Biochemist: The target is a cyclophilin TM1367-like domain-containing protein from Candidatus Helarchaeota archaeon.

Target sequence: MVRTKAPRTVERILAKLPVTGRVSKQQHQLNLTIGIKMGKEKATAQAKAGDIAYWPMGDAISIFLDDMEPYGGINVIGNITSNLDRLMNLRLGTSLKINKK

Starting nanobody, numbered sequentially along its chain: QVQLQESGGGLVQPGGSLRLSCTASESSSSIKGIGWYRQISGKERELVARISLQYPDTDYSDSVKGRFTITRDNTKNTVYLQMNSLKRGDTAVYYCNAFLLVDDIYGQIWGQGTQVTVSS

Predicted complex (target, then binder):
């Protein structure tokens, strides 16, 4: 099942890659600040487990490990369906790198 | 540490107006958003309005759109909620809320709350 992605957000993110940064967290939301400073685009208040989104409030790429209502809404850009358990165990301040491949 | 002080609540007749104020104890880049939630007796807190400090954006719950306006005074670390055309269903405790990032953890802080009562 595929939800409508935020196409301008995807373009801005792709133009910024590769990006490396420290993980921040709230509840079951993992965040990596990316610095594109976008507003909402096809935003939703309802995140589902496995969602990958741009989160305007944190100016970050966020991965959602559980269903939740993120502060300020999100621009969904994709999803993952596996390895959520492993991501739940990441420590705060872990450095992550996100590439195009 | 950031603390929030609300003011402006009270008793008002249906159709009346009130203006709530929320002042943060200090200016901080850690604060990402400020807003108002309310708790109607017997229910969970719900969003009323919020303003982003990251980009020019405001959010309103559907129940208050067109009647309530949230504004920010950067020079006083203060956010206001102008409440017009008040209805009995708006009776609640209104809480100021700040959303912040400290030491890689996002969190929220809350004011003590201020009672708004809409009654004839």
């Amino acid at each position: 099942m595929v939800r409508t992605k935020a196409p301008r957000t995807v373009e801005r993110i792709l133009a910024k890659l590769p990006v490396t940064g420290r993980v921040s967290k709230q509840q079951h939301q993992l965040n990596l600040t990316i610095g594109i400073k976008m507003g909402k685009e096809k935003a939703t208040a309802q995140a589902k487990a496995g969602d990958i989104a741009y989160w305007p409030m944190g100016d970050a790429i966020s991965i959602f490990l559980d269903d939740m209502e993120p502060y300020g809404g999100i621009n969904v850009i994709g999803n993952i369906t596996s390895n959520l358990d492993r991501l739940m165990n990441l420590r705060l301040g872990t450095s992550l790198k996100i590439n195009k491949k | 540490q950031v603390q929030l002080q609300e003011s402006g609540g009270g008793l008002v007749q249906p159709g009346g107006s009130l203006r709530l104020s929320c002042t943060a104890s200090e200016s901080s880049s850690s604060i990402k958003g400020i807003g108002w939630y309310r708790q109607i007796s017997g229910k969970e807190r719900e969003l009323v309005a919020r303003i982003s400090l990251q980009y020019p954006d405001t959010d309103y719950s559907d129940s208050v759109k067109g009647r309530f306006t949230i504004t920010r005074d950067n020079t006083k670390n203060t956010v206001y909620l102008q409440m017009n055309s008040l209805k009995r269903g708006d009776t609640a405790v209104y809480y100021c809320n700040a959303f912040l990032l400290v030491d890689d953890i996002y969190g929220q802080i809350w004011g003590q709350g201020t009672q708004v009562t809409v009654s004839s």

Structural biologist: Every structure and binding outcome here is computed rather than measured.

Biochemist: What does Arg50Gly do in the binder's CDR2?

Structural biologist: Arg50 lies against Tyr71, in a target loop. With glycine there, the design ranks far worse than the starting nanobody, which stays the best design so far. No reliable binding arrangement emerges, probably because removing the side chain takes support away from the target's aromatic ring.

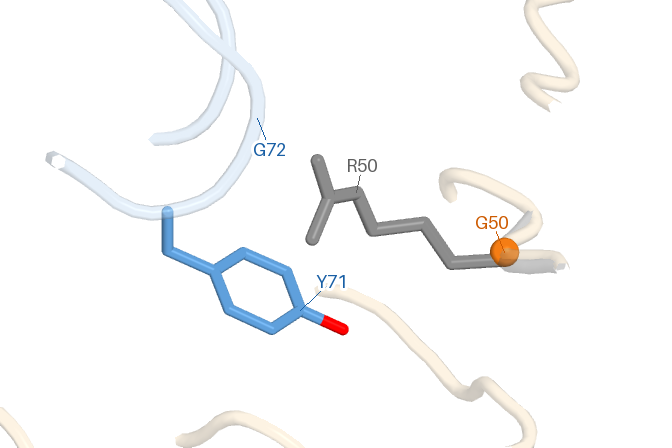
Arg50Gly, overlaid on the earlier design's pose near target Tyr71 and Gly72, with the old side chain gray, the new one orange and target residues blue. Dashes in these pictures mark polar contacts in a single prediction; the text follows the consensus of the predictions, so the two can differ.

Biochemist: And Asp59Glu, also in CDR2?

Structural biologist: The binder's Asp59 forms a salt bridge with target Lys40. The design ranks about the same, so aspartate stays. Glutamate keeps the bridge, and binder Tyr55 picks up a contact with target Met57. A flexible lysine can presumably meet either length of acid.

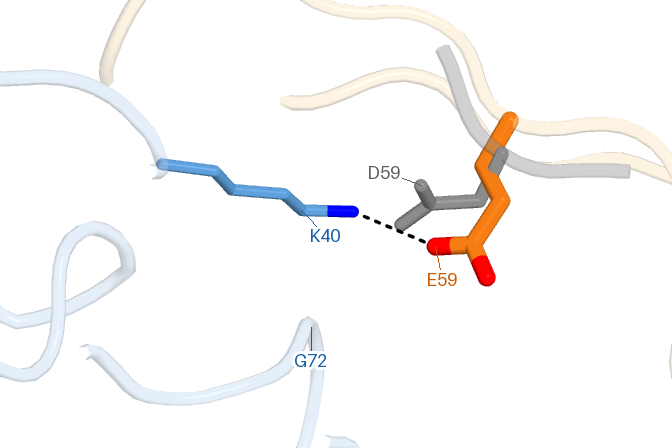
Asp59Glu, with target Lys40 and Gly72.

Biochemist: What about Ser52His in CDR2 together with Ile105Asp in CDR3?

Structural biologist: Ser52 only grazes target Met57, while Ile105 rests on target Leu92. The pair is predicted to diminish binding and is dropped. The nanobody's placement becomes uncertain. Putting a charge against leucine could be costly, but I can't separate that from the histidine's effect.

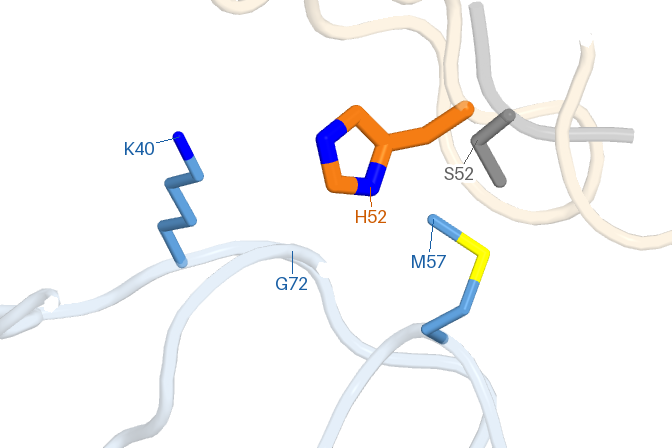
Ser52His, with target Lys40, Met57 and Gly72.

Biochemist: How does Gly35Leu fare in CDR1?

Structural biologist: Gly35 has no consistent contact with the target. Leucine is predicted to destabilize the complex severely, so glycine remains. There is no dependable model of the bound state, and lost contacts can't explain the result. Perhaps a side chain here crowds the binding surface.

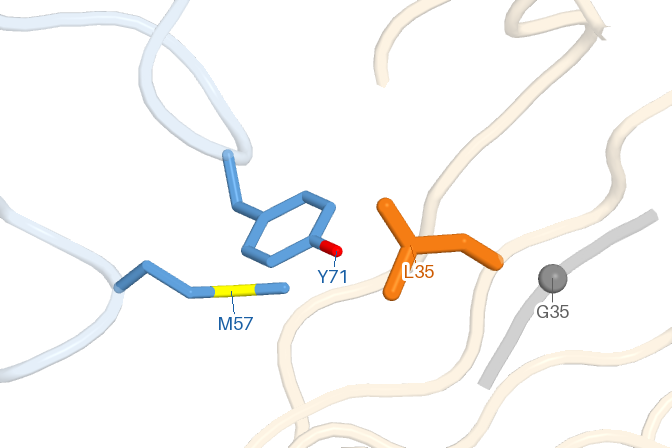
Gly35Leu, with target Met57 and Tyr71.

Biochemist: What happens with Phe99Met in CDR3?

Structural biologist: Phe99 sits against target Gln26, Trp55, Met57 and Tyr71. The edit is predicted to boost binding, making this the best design so far. Of those partners, methionine keeps only Tyr71. Elsewhere, binder Asn97 gains a hydrogen bond to Tyr71, binder Asp104 reaches target Gly93, and binder Tyr55 trades target Pro56 for Lys37. Replacing the rigid ring with a slimmer hydrophobic chain may let the surrounding residues settle better.

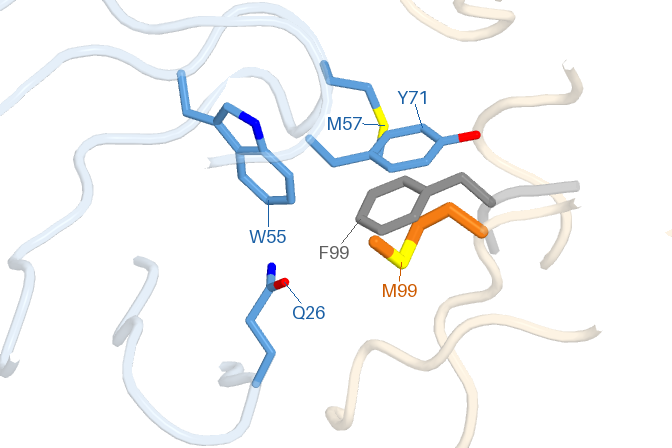
Phe99Met, with target Gln26, Trp55, Met57 and Tyr71.

Biochemist: On that Met99 background, what do Leu101Glu and Gln108Ser do?

Structural biologist: Both are in CDR3, where Leu101 brushes target Ser24 and Gln108 leans on target Tyr71. This design ranks much worse, and neither edit is kept. Its docking is unresolved. Serine may be too short to reach the ring, or glutamate may disturb the binder's loop.

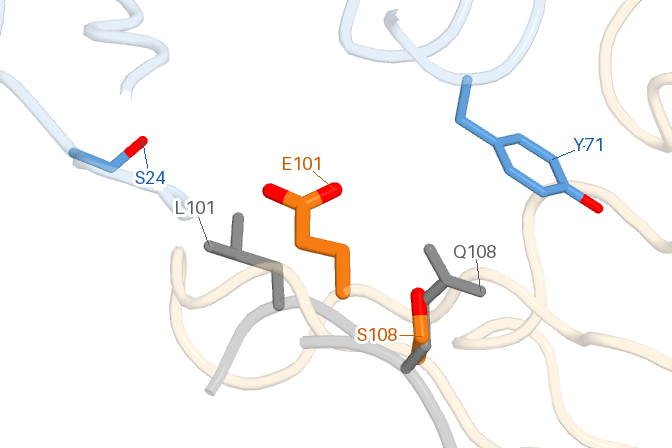
Gln108Ser and Leu101Glu, with target Ser24 and Tyr71.

Biochemist: And Asn97Leu combined with Leu101His, again in CDR3?

Structural biologist: Asn97 hydrogen-bonds to target Tyr71, and Leu101 has just its faint contact with target Ser24. Predicted binding diminishes sharply, so both are discarded. No convincing pose appears. Leucine can't make asparagine's side-chain hydrogen bond, but this design and the previous one both remove Leu101, which might help shape CDR3. Neither isolates the cause.

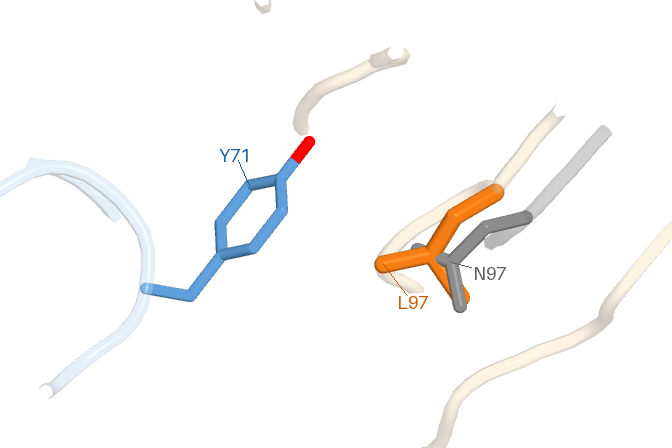
Asn97Leu, with target Tyr71.

Biochemist: Back in CDR1, what does Gly33Asp give?

Structural biologist: Gly33 is just within reach of target Met57 and Tyr71. Aspartate is predicted to destabilize the complex greatly and isn't retained. The model can't place the nanobody with confidence. A carboxylate probably suits this close, largely nonpolar spot poorly in both size and charge.

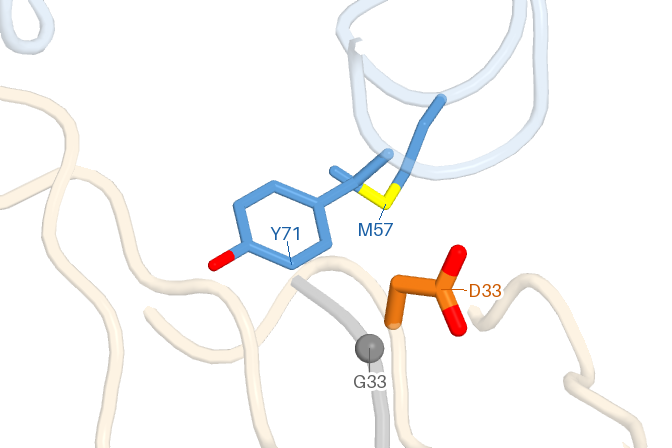
Gly33Asp, with target Met57 and Tyr71.

Biochemist: What about Tyr106Pro in CDR3?

Structural biologist: Tyr106 pairs its backbone with that of Lys25, on a target strand, and lays its ring against target Gln26 and Trp55. The design ranks worse, so tyrosine stays. The bound geometry is uncertain, but proline lacks both the aromatic ring and a backbone NH, so it could disrupt the packing and the pairing.

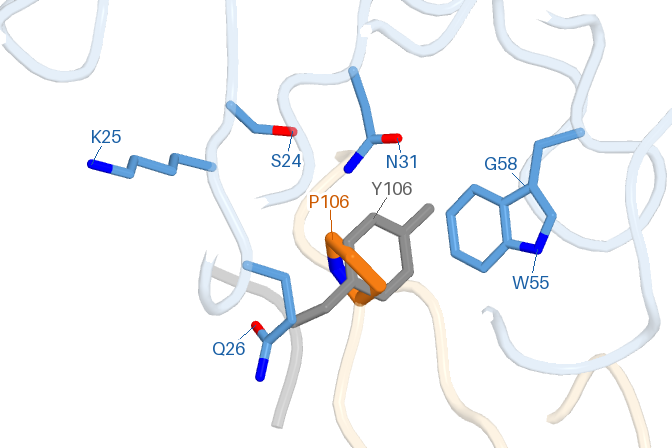
Tyr106Pro, with target Ser24, Lys25, Gln26, Asn31, Trp55 and Gly58.

Biochemist: How does Tyr55Phe compare in CDR2?

Structural biologist: The binder's Tyr55 covers Lys37, Met38 and Gly39 in a target loop. Predicted binding is essentially unchanged, and the edit isn't adopted. Phenylalanine covers the same residues, suggesting the hydroxyl adds little. Binder Asp57 loses its salt bridge to target Lys40, and binder Asp104 its contact with target Gly93, without evident cost.

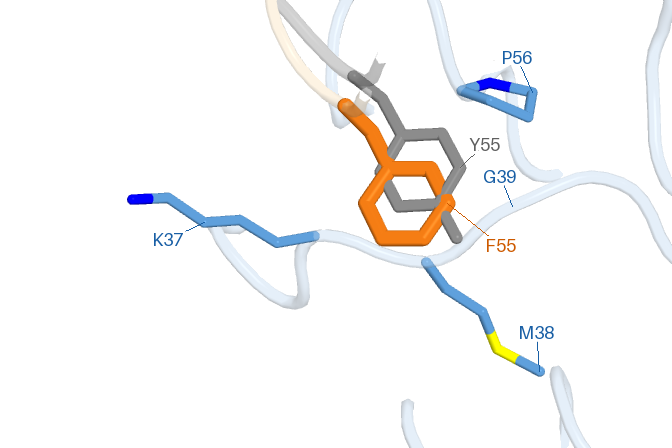
Tyr55Phe, with target Lys37, Met38, Gly39 and Pro56.

Biochemist: What does Arg50Leu do?

Structural biologist: Here too, the binder's arginine starts out against target Tyr71. The design ranks level with the best design so far, which keeps Arg50. Leucine contacts both Tyr71 and target Met57. Binder Met99 adds a backbone hydrogen bond to Tyr71, and binder Tyr106 touches target Ser24. Set beside the glycine result, this suggests position 50 needs packing bulk more than positive charge.

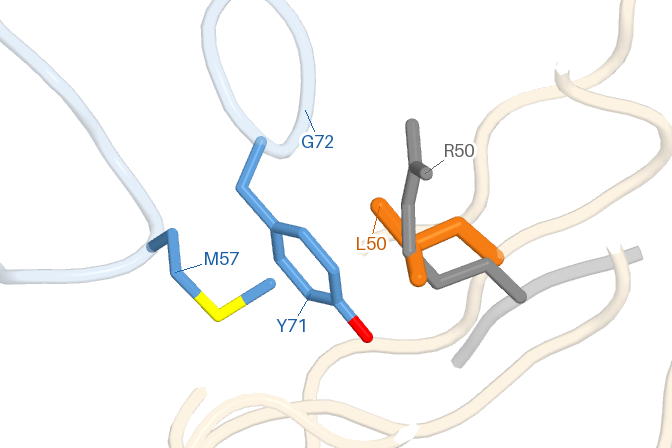
Arg50Leu, with target Met57, Tyr71 and Gly72.

Biochemist: And Lys32Tyr in CDR1?

Structural biologist: Lys32 rests on Met57, in a target helix. The predicted stability of the complex hardly moves, so lysine stays. Tyrosine reaches target Gly58 as well as Met57, and binder Tyr106 again meets target Ser24. Either lysine's hydrocarbon stem or a ring seems adequate against the methionine.

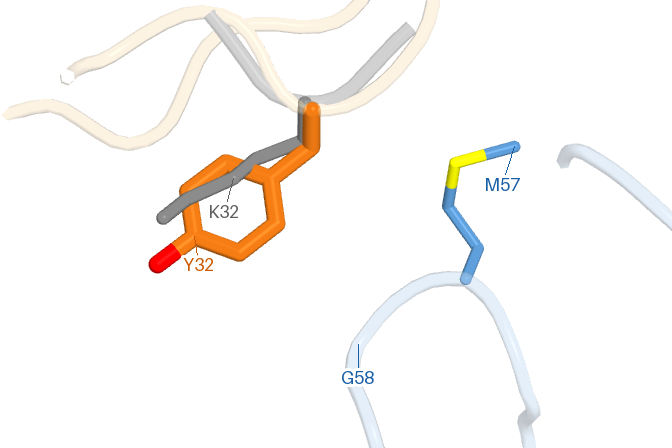
Lys32Tyr, with target Met57 and Gly58.

Biochemist: What comes of Tyr55Leu?

Structural biologist: It replaces the binder ring lying across target Lys37, Met38 and Gly39. The ranking is about the same, and tyrosine is retained. Leucine holds on to Lys37 and exchanges the other two for target Pro56, while binder Tyr106 contacts target Ser24. This patch apparently accepts aliphatic and aromatic side chains alike.

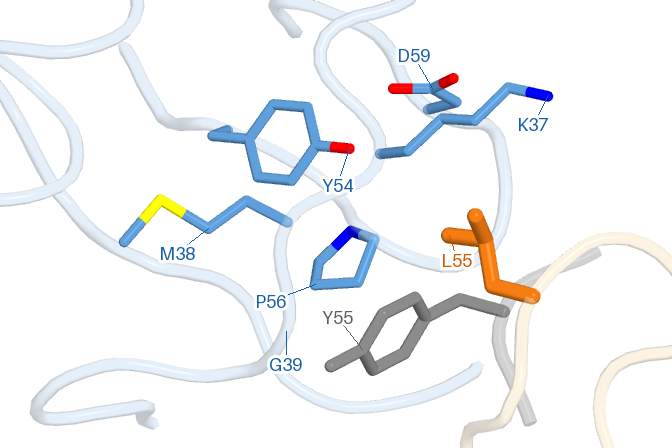
Tyr55Leu, with target Lys37, Met38, Gly39, Tyr54, Pro56 and Asp59.

Biochemist: What about Gln108Leu on its own in CDR3?

Structural biologist: Gln108 is one of the binder residues flanking target Tyr71. Predicted binding holds steady, so the edit isn't carried forward. Leucine keeps that contact, and the backbone of binder Gly35 gains a hydrogen bond to Tyr71. Reaching the ring may matter more here than glutamine's amide does.

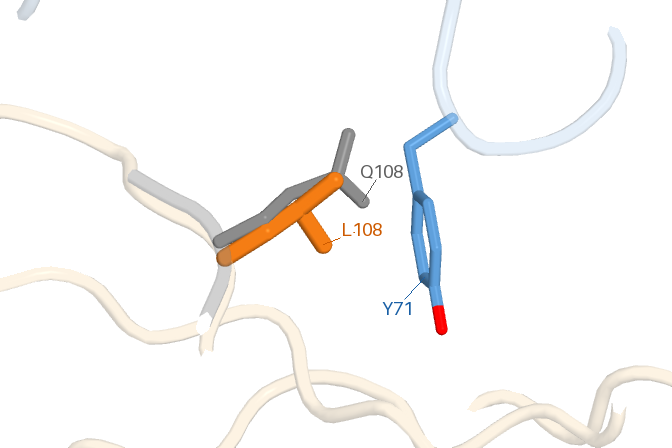
Gln108Leu, with target Tyr71.

Biochemist: And Asp57Gln in CDR2?

Structural biologist: Asp57 lies alongside target Lys40 and forms a salt bridge with it. The design ranks no differently to speak of, and aspartate remains. Glutamine keeps the packing without the bridge. That charge pair seems dispensable, perhaps because binder Asp59 offers the lysine another acid.

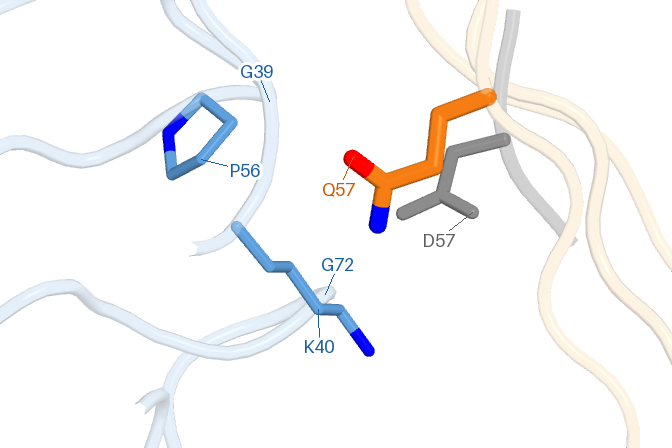
Asp57Gln, with target Gly39, Lys40, Pro56 and Gly72.

Biochemist: What happens with Ile34Phe in CDR1 plus Met99Leu in CDR3?

Structural biologist: Ile34 scarcely touches target Tyr71, while Met99 packs against it. Together the edits are predicted to stabilize the complex, and both go into the best design so far. Phe34 still only skims Tyr71, but Leu99 contacts target Trp55 and Met57 as well as that ring. Binder Gly35 gains its backbone hydrogen bond to Tyr71, and binder Tyr106 its contact with target Ser24. Leucine may fill this hydrophobic patch without phenylalanine's bulk, or Phe34 may adjust the nanobody internally. Neither edit can take the credit alone.

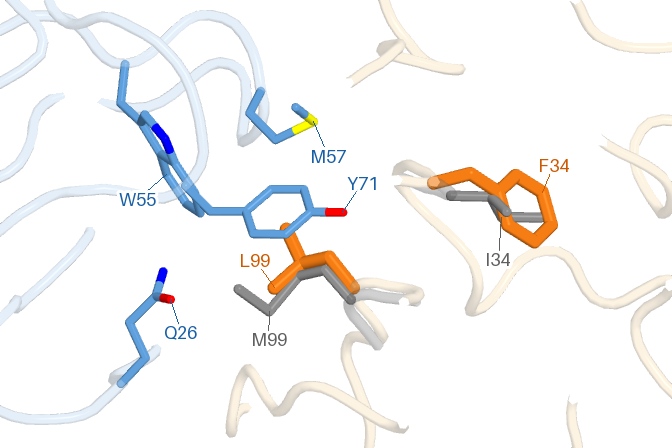
Met99Leu and Ile34Phe, with target Gln26, Trp55, Met57 and Tyr71.

Biochemist: With those in place, what does Ser52Tyr do in CDR2?

Structural biologist: Ser52 now sits against target Met57. The tyrosine design ranks better and becomes the best design so far. Tyr52 packs against target Lys40, Pro56, Met57 and Gly72, and hydrogen-bonds to the backbone of target Gly73. It likely fills space that serine leaves open, joining the target's helix and two loops. The earlier histidine is shorter and came with Ile105Asp, so it never showed that rings are unwelcome here.

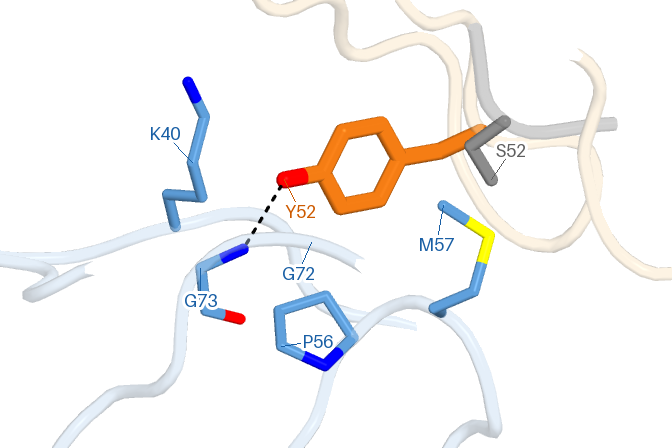
Ser52Tyr, with target Lys40, Pro56, Met57, Gly72 and Gly73.

Biochemist: How do Asp104Phe and Tyr106Ser fare together in CDR3?

Structural biologist: Asp104 forms a salt bridge with target Arg22 and contacts target Ser24 and Gly93. Tyr106 lies on target Ser24, Gln26 and Trp55, and both binder residues make backbone hydrogen bonds with target Lys25. The pair is predicted to diminish binding drastically and is set aside. No trustworthy complex emerges. Losing the charge, the tyrosine ring or both may loosen CDR3 from the target's strand.

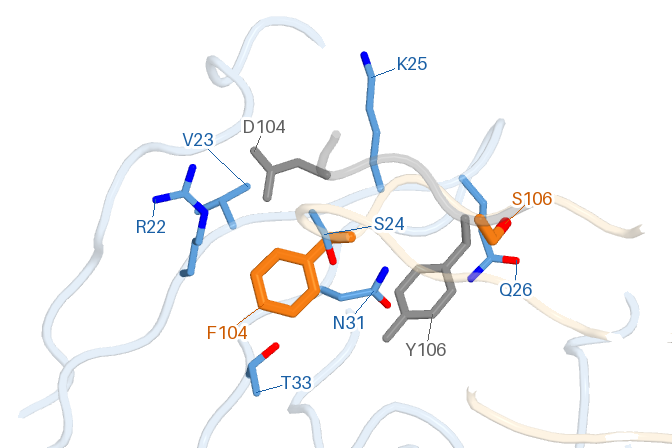
Asp104Phe and Tyr106Ser, overlaid on the earlier design's pose, with target Arg22, Val23, Ser24, Lys25, Gln26, Asn31 and Thr33.

Biochemist: And Tyr106Trp?

Structural biologist: The binder's tyrosine has those same contacts with target Ser24, Lys25, Gln26 and Trp55. Tryptophan ranks far worse, so Tyr106 stays. Yet it keeps the backbone pairing, hydrogen-bonds to Ser24, and packs on Lys25, Gln26, Trp55 and target Gly58. Binder Leu99 gains contact with target Met57, while binder Gln54 loses target Asp59. These contacts don't explain so large a drop, though the bigger ring may strain the fit.

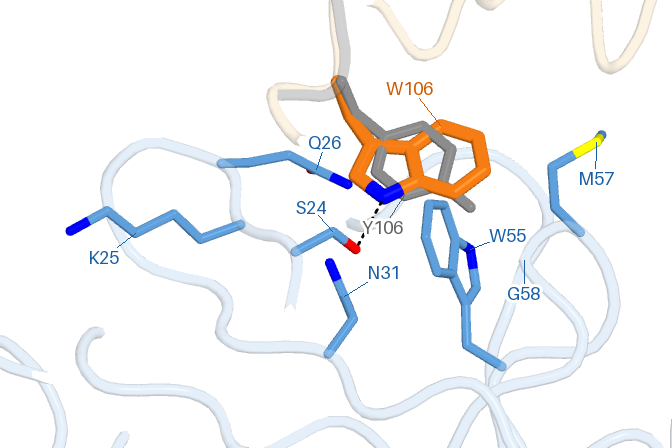
Tyr106Trp, with target Ser24, Lys25, Gln26, Asn31, Trp55, Met57 and Gly58.

Biochemist: Which design comes out best overall?

Structural biologist: The one carrying Ile34Phe, Ser52Tyr and Phe99Leu, the last by way of methionine. It ranks far better than the start, although confidence in its predicted interface is only moderate.

Its sequence is: QVQLQESGGGLVQPGGSLRLSCTASESSSSIKGFGWYRQISGKERELVARIYLQYPDTDYSDSVKGRFTITRDNTKNTVYLQMNSLKRGDTAVYYCNALLLVDDIYGQIWGQGTQVTVSS

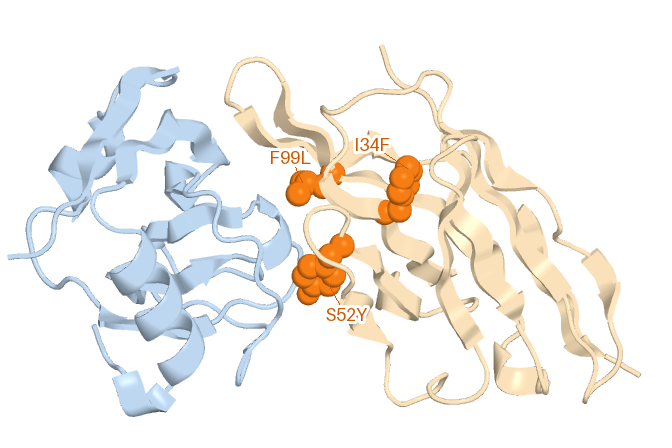
The whole final complex, with the target pale blue, the binder pale orange and the side chains that differ from the start as orange spheres.

Biochemist: So what does this target want from a binder?

Structural biologist: The predictions favor close packing around the target's Tyr71, Met57 and Trp55. On the binder, that means a substantial side chain at 50, arginine or leucine, and a tyrosine at 52 that also reaches the backbone of target Gly73. Position 99 favors an aliphatic residue over phenylalanine, with leucine ranking best in company with Phe34. Binder Asn97 and the Gly35 backbone supply hydrogen bonds to Tyr71, and glutamine or leucine at 108 flanks it.

They also favor keeping CDR3 paired with the backbone of target Lys25, with binder Asp104 facing target Arg22, Ile105 on target Leu92, and tyrosine at 106. The evidence for Asn97, Leu101, Asp104 and Ile105 comes from paired edits, so keeping them is a precaution. There is more freedom at binder positions 32, 55 and 57, and either acid at 59 serves target Lys40.

What the predictions disfavor is adding bulk or charge at the binder's Gly33, adding bulk at Gly35, stripping the side chain from 50, and putting proline or tryptophan at 106. Extra contacts alone don't ensure better predicted binding.